Target, salivary secreted peptide: MYRTTLVVLLAVFLCTKGEHLQVGTSMNNELIYTENVKLSAVPLTTRTKNVFFNGNDTRVIKGIWAIDMDNSKAKATVTSGGVGFTFTNLKIKSKRGDGLNFQVQIFA

Starting nanobody (VHH), numbered sequentially along the chain: QLQLVESGGGLVQAGGSLRLSCTASGSSSSMGWFRQGPGKEREFVAYISLRSGSTYYADSVKGRFTISRDNAKNTLYLQMNSLKSEDTAVYYCAANAGSVPNSFVWGKGTRVTVSS

The two are predicted to dock like this:
């Protein structure tokens, strides 16, 4: 249990250094939620969006993908819950002056 | 249909405390608190699973805020201690109203202003 928890946390941290968030797995799991996040650019401003997903205490999340549709330098991170939980909160933050265009996918 | 009514917001000095309440008119599997500060996006604050009783908090409020539920009154609480100016926001109660994932019902919100 503790070793699995450490691996998940490390994988999440490493995945967020790229342009996309990809944690857990989609293999043999159902896509149970999608959300598109699109915020216009505002000069000299970072754009931030929180995406909260609730699996009704019954659907355990097996994978979380936040795909940057613009290949920007924006970052998405899991700030609460995540793989192994029935809920998650994601924070998606742009670079200053950029907008956001992400697709979030939750697998269970 | 599930409806949520928040109360308990107000003006409080930094370092002070407030207790928010949210009364639900139906059953749900989970409930939570969110907030939206001036010029910011709505953000997660606290969440409670009504089945397991497990509680979860945003890092910014851990150790200061406590989420709880009175099942007999169908009421969700948020005890907010050691309030800071950055806690100034409209606080929203949210609850899952069905079996469809992410089917939150939202209250109208209650305003909390923390003065220095």
């Amino acid at each position: 249990m503790y070793r699995t928890t450490l691996v998940v946390l490390l994988a999440v941290f490493l995945c967020t250094k790229g342009e996309h968030l990809q944690v857990g797995t989609s293999m043999n799991n159902e896509l149970i939620y999608t959300e598109n996040v699109k915020l216009s650019a505002v000069p000299l401003t970072t754009r931030t969006k929180n995406v909260f997903f609730n699996g009704n205490d019954t659907r355990v999340i097996k994978g979380i993908w936040a795909i940057d549709m613009d290949n920007s330098k924006a970052k998405a991170t899991v700030t609460s819950g995540g793989v192994g939980f029935t809920f998650t909160n994601l924070k998606i933050k742009s670079k200053r002056g950029d907008g956001l265009n992400f697709q979030v996918q939750i697998f269970a | 249909q599930l409806q949520l009514v928040e109360s308990g917001g107000g003006l409080v000095q930094a370092g002070g405390s407030l207790r928010l309440s949210c009364t639900a008119s139906g059953s749900s599997s989970s409930m939570g608190w969110f907030r939206q500060g001036p010029g910011k996006e709505r953000e997660f604050v606290a969440y409670i699973s009504l089945r397991s009783g497990s509680t979860y908090y945003a890092d910014s409020v851990k150790g200061r805020f406590t989420i709880s539920r009175d099942n007999a009154k169908n009421t969700l609480y948020l005890q907010m201690n050691s309030l800071k100016s950055e806690d100034t926001a409209v606080y929203y109660c949210a609850a899952n109203a069905g079996s469809v994932p992410n089917s939150f019902v939202w209250g109208k919100g209650t305003r909390v202003t923390v003065s220095s």

None of these binders was made or assayed; all structures and binding effects are predictions.

## Candidate 1

Y47F, G98L and P101M left predicted affinity about level. Binder F47 lay against target F52 and N54 but, lacking the hydroxyl, lost the hydrogen bond to N54. Binder M101 kept proline's contact with target F53 and added G55, while binder positions 98 and 99 lost their backbone hydrogen bonds to target N56. Gains and losses may have cancelled, and the starting design remained the reference.

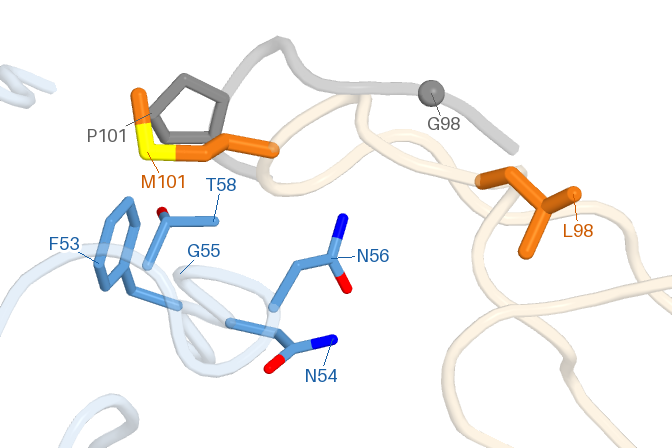
P101M and G98L near target F53, G55 and N56, with old side chains gray, new ones orange and target residues blue. Only one of the repeated predictions is pictured each time, with dashes for its possible hydrogen bonds; a bond that most other predictions lack is treated as absent in the text.

## Candidate 2

Y47E, Y56W and G98K were predicted to weaken binding and were dropped. The variant could not be placed reliably on the target. In the reference, binder Y47 and Y56 both met target F87, and Y56 also met F85. A carboxylate or a larger ring may have suited this aromatic patch poorly.

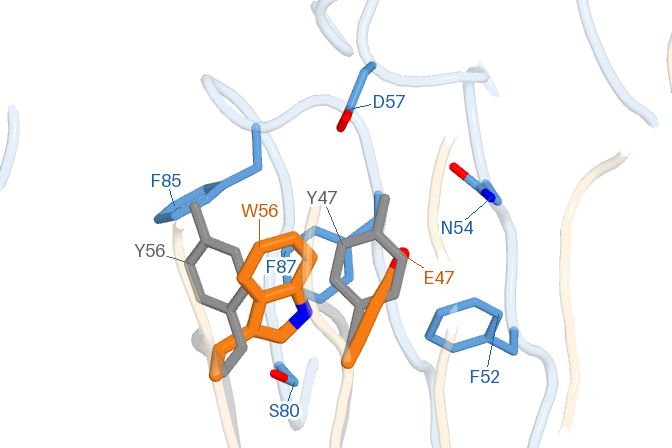
Y47E and Y56W laid onto the earlier design's pose, near target F52, F85 and F87.

## Candidate 3

With N96Q and V100S, predicted binding was essentially unchanged. The longer binder Q96 hydrogen-bonded to target N54 as well as N56, but binder positions 98 and 100 gave up backbone bonds to N56. The trade appeared even, and the reference stood.

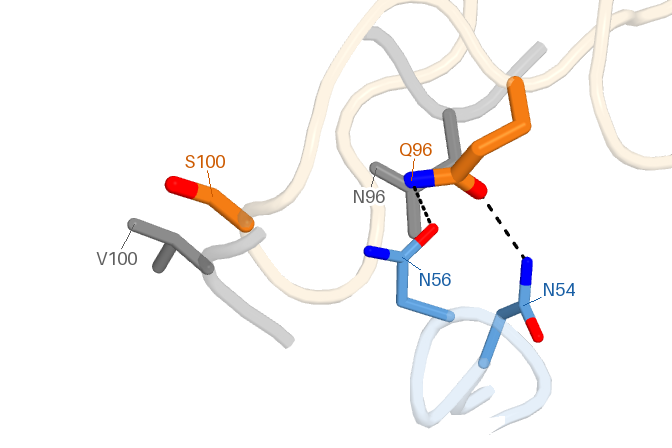
N96Q and V100S beside target N54 and N56.

## Candidate 4

S49T, L50F and N102Y were predicted to strengthen binding. Binder N102 had hydrogen-bonded to target Y33 and the backbone of F52 and N54. Tyrosine instead spread across target I32, F53, G55, N56 and R59, and hydrogen-bonded to R59.

At target D57, binder T49 traded a hydrogen bond for packing, F50 stayed as peripheral as leucine had been, and R51 gained a backbone bond. Binder Y47, G98 and S99 lost hydrogen bonds. The tyrosine's broad coverage plausibly outweighed the losses, although no mutation was isolated. All three entered the new reference.

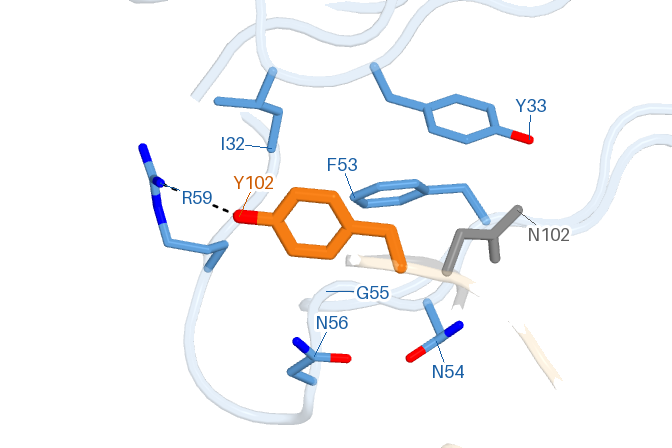
N102Y among target I32, Y33, F53, G55 and R59.

## Candidate 5

After T49Y and Y102N, predicted affinity fell. Binder Y49 reached beyond target D57 to N54, N56 and F87, while binder R51 lost its backbone bond to D57. Binder N102 recovered hydrogen bonds to target Y33 and the nearby backbone but let go of I32, G55, N56 and R59. The new contacts apparently did not cover those losses, and neither mutation was kept.

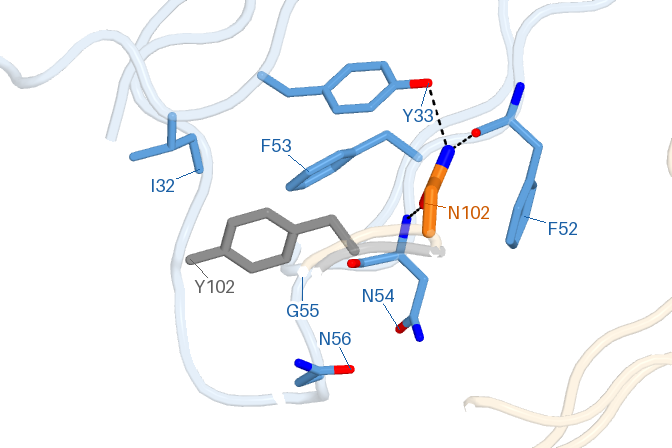
Y102N near target I32, Y33 and F53.

## Candidate 6

T49I, Y56S and S103G were predicted to diminish binding sharply, and no dependable complex emerged. Serine probably could not replace the ring of binder Y56 against target F85 and F87, though either other mutation could have contributed. The reference was retained.

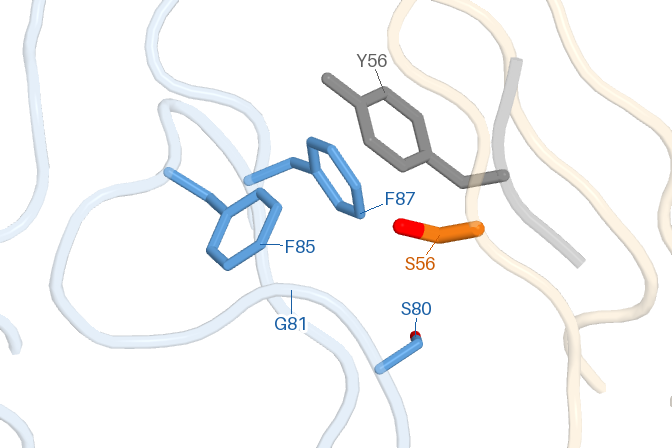
Y56S beside target F85 and F87.

## Candidate 7

With S30T and R51Y, the modelled interface deteriorated. Binder T30 only grazed the target, while Y51 kept the backbone bond to target D57 and added packing there. Binder Y47 regained its hydrogen bond to target N54, and binder Y102 lost contact with target N56. These shifts did not clearly explain the decline; the pair was discarded.

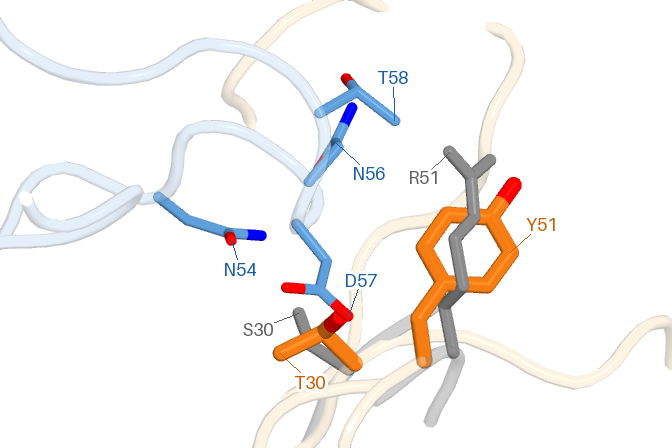
R51Y and S30T near target N54, N56 and D57.

## Candidate 8

N96D, Y102N and S103G sent predicted affinity far below the reference and were rejected. The binding geometry was unresolved. The mutations put a charge where binder N96 had bonded to target N54 and N56, removed the ring covering target I32 and F53, and probably loosened the binder loop through glycine.

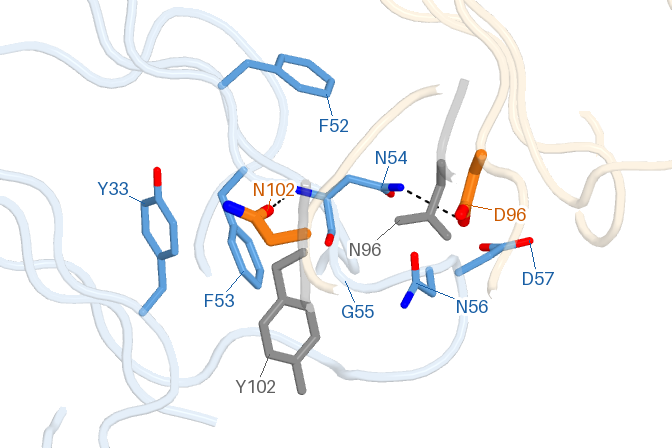
Y102N and N96D near target F53, N54 and N56.

## Candidate 9

Y47A, S103D and F104W were predicted to weaken binding greatly, leaving no trustworthy placement. Binder Y47 and F104 had both rested against target F52 and N54. Alanine may have left a gap and tryptophan may have crowded that surface, with the aspartate's role unknown. None was carried forward.

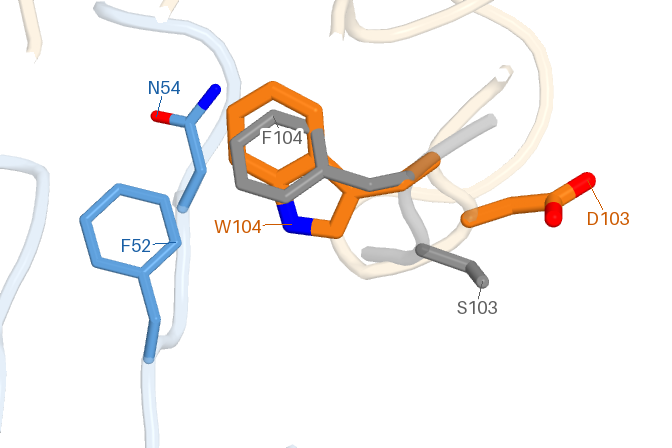
F104W and S103D beside target F52 and N54.

## Candidate 10

N96D and Y102N were predicted to diminish binding and were set aside. Binder D96 kept a hydrogen bond to target N54 but lost N56, and binder N102 again exchanged broad packing for polar contacts. New hydrogen bonds from binder S29, S30 and Y47 did not appear to compensate.

Candidate 8 differed only by S103G and had fallen further. Glycine therefore seemed harmful in this background, perhaps through loop flexibility, since binder S103 scarcely met the target.

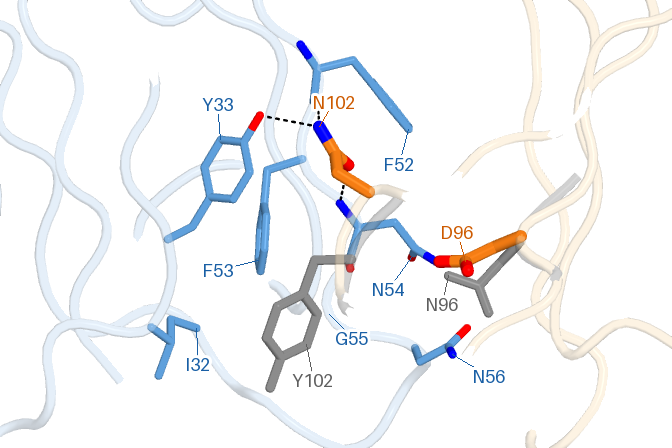
Y102N and N96D with target Y33, F53, N54 and N56.

## Candidate 11

Under T49N and N96S, the modelled interface deteriorated severely. Binder T49 had leaned on target D57, and binder N96 had engaged target N54 and N56. Without a reliable structure of the variant, the cause could not be traced to either site. The reference held.

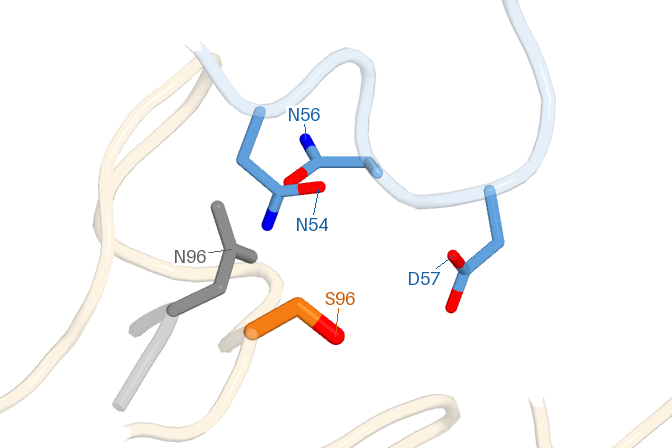
N96S near target N54, N56 and D57.

## Candidate 12

Y47F, Y56F and Y102F brought a steep fall in predicted affinity and were not adopted. Each removed only a hydroxyl, yet the binder's placement became uncertain. Binder F102 could not have kept the side-chain hydrogen bond to target R59, but the earlier contacts hardly accounted for so large a drop.

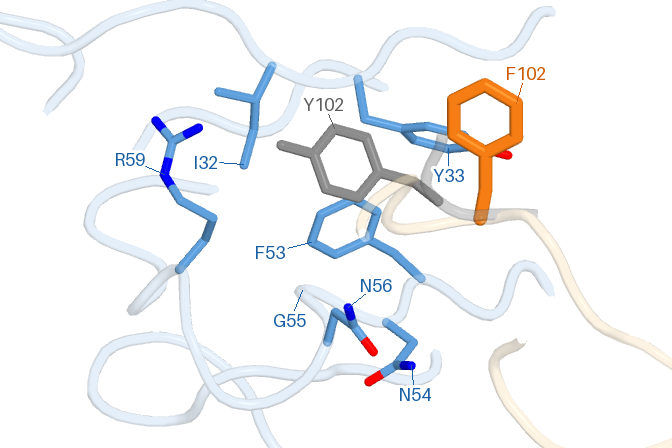
Y102F near target I32, F53 and R59.

## Candidate 13

R51K and N96R were predicted to weaken binding markedly, with no settled binding mode. Binder R51 had held target D57 through a backbone bond, which lysine could in principle preserve. Crowding of target N54 and N56 by the long binder R96 was thus a plausible, unisolated cause. Both mutations were dropped.

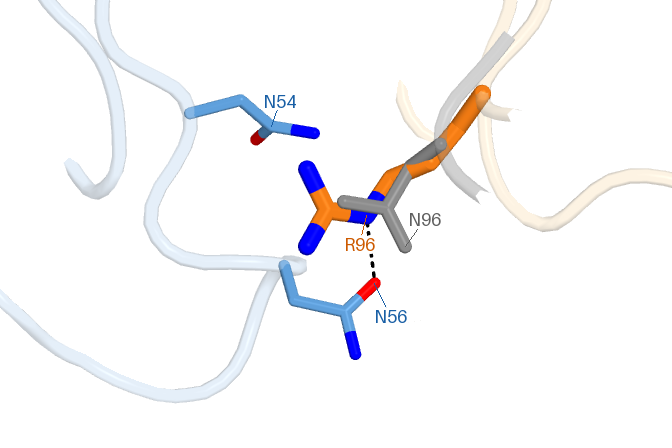
N96R beside target N54 and N56.

## Candidate 14

N96S and S99G were predicted to boost binding greatly, and the variant became the reference. Binder S96 kept the hydrogen bonds to target N54 and N56 with less bulk. Binder G99 formed a backbone bond to target N56, where serine had made no lasting contact. Glycine's flexibility and the smaller side chain may have let the loop settle. N96S had also appeared in the much poorer candidate 11, so it was no guarantee of improvement.

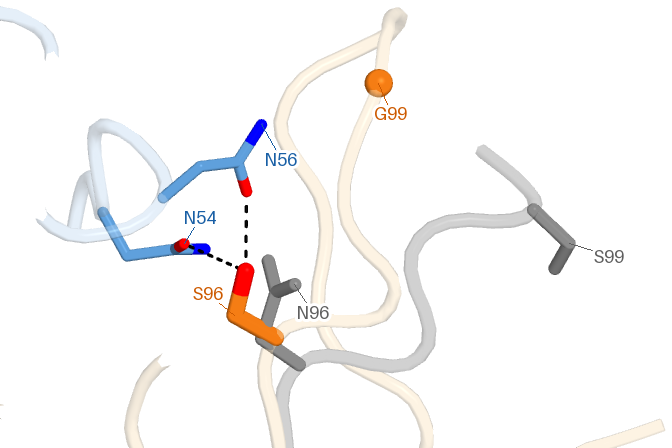
N96S and S99G beside target N54 and N56.

## Candidate 15

With V100E and F104Q, predicted affinity rose. Binder Q104 gave up phenylalanine's contact with target F52 but added a hydrogen bond to N54, a natural partner for an amide. Binder S30 gained backbone bonds to target N54 and N56, while binder S29, G99 and Y102 lost contacts with N56.

Binder V100 had made no persistent contact, and E100 sat near the like-charged target E30. The benefit therefore more likely came from the rearranged hydrogen bonds, though the mutations were not separated. Both joined the reference.

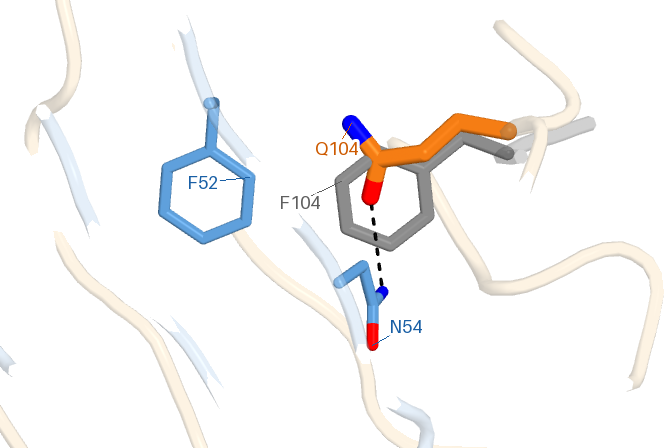
F104Q beside target F52 and N54.

## Candidate 16

T49Y and Y56M were predicted to diminish binding heavily and were rejected. No credible arrangement was found. Flexible methionine may have replaced binder Y56 poorly against target F85 and F87, and tyrosine added considerable bulk where binder T49 had met target D57.

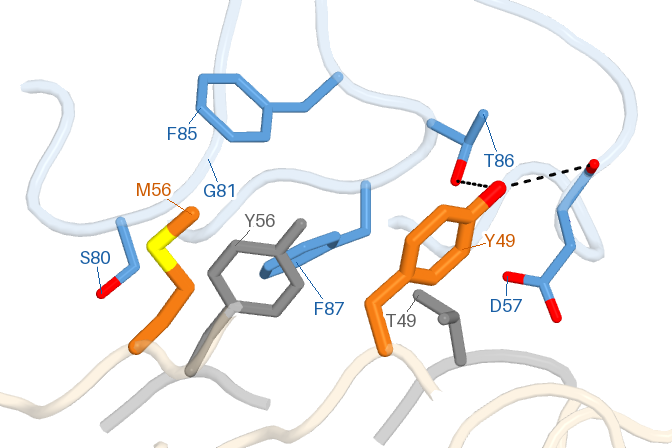
Y56M and T49Y near target D57, F85 and F87.

## Candidate 17

Following S30R and S96I, predicted affinity fell steeply, and the complex could not be modelled with confidence. Both binder serines had sat against target N56, so larger side chains may have disrupted that close approach. The reference was unchanged.

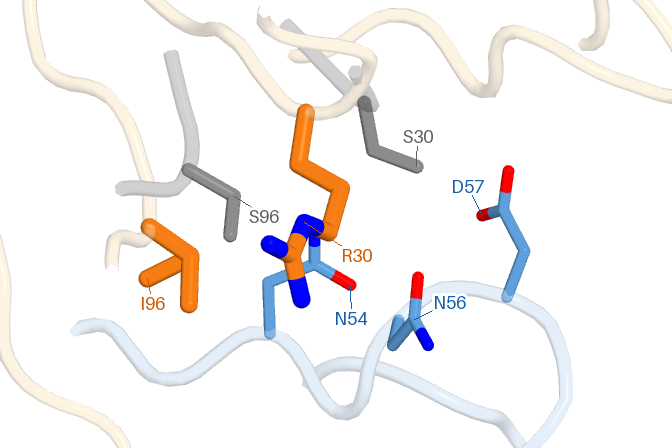
S30R and S96I near target N54, N56 and D57.

## Best design

Candidate 15 was best overall, with predicted binding far stronger than at the start and a confidently modelled interface. It carried T49, F50 and Y102 from candidate 4 and S96 and G99 from candidate 14, alongside its own E100 and Q104.

Final sequence: QLQLVESGGGLVQAGGSLRLSCTASGSSSSMGWFRQGPGKEREFVAYITFRSGSTYYADSVKGRFTISRDNAKNTLYLQMNSLKSEDTAVYYCAASAGGEPYSQVWGKGTRVTVSS

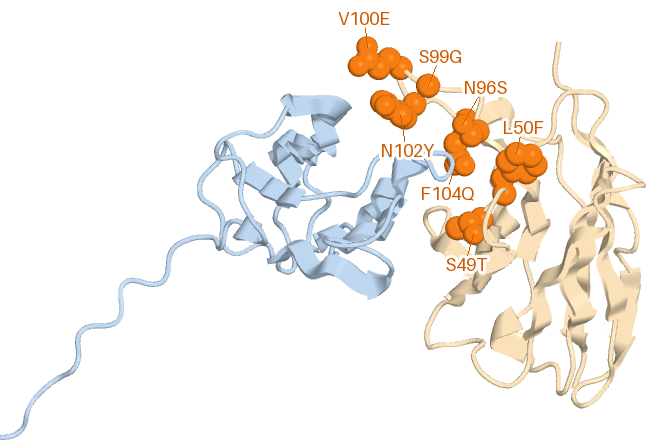
The whole final complex, with the target pale blue, the binder pale orange and side chains that differ from the start as orange spheres.

## What the predictions favored

The predictions favored aromatic side chains against the target's strands: binder F34, F44 and Y47 on target F52, binder Y47 and Y56 on the target's F85/F87 patch, and binder Y102 across target I32 and F53. Binder E41 added a salt bridge to target K49. Binder positions 34, 41 and 44 were never varied, so their support came from contacts alone.

Around target N54, N56 and D57, the preference was for compact polar residues and hydrogen bonds. The binder supplied small side chains at S30, T49 and S96, an amide at Q104, and backbone bonds from S30, R51 and S52, with flexible G99 nearby.

The predictions disfavored candidates that replaced binder Y56, Y102 or S103, put glutamate or alanine at 47, tyrosine at 49 or arginine at 30, or placed a charged or branched hydrophobic residue at 96. Because mutations always came in groups, these preferences applied more securely to combinations than to single residues.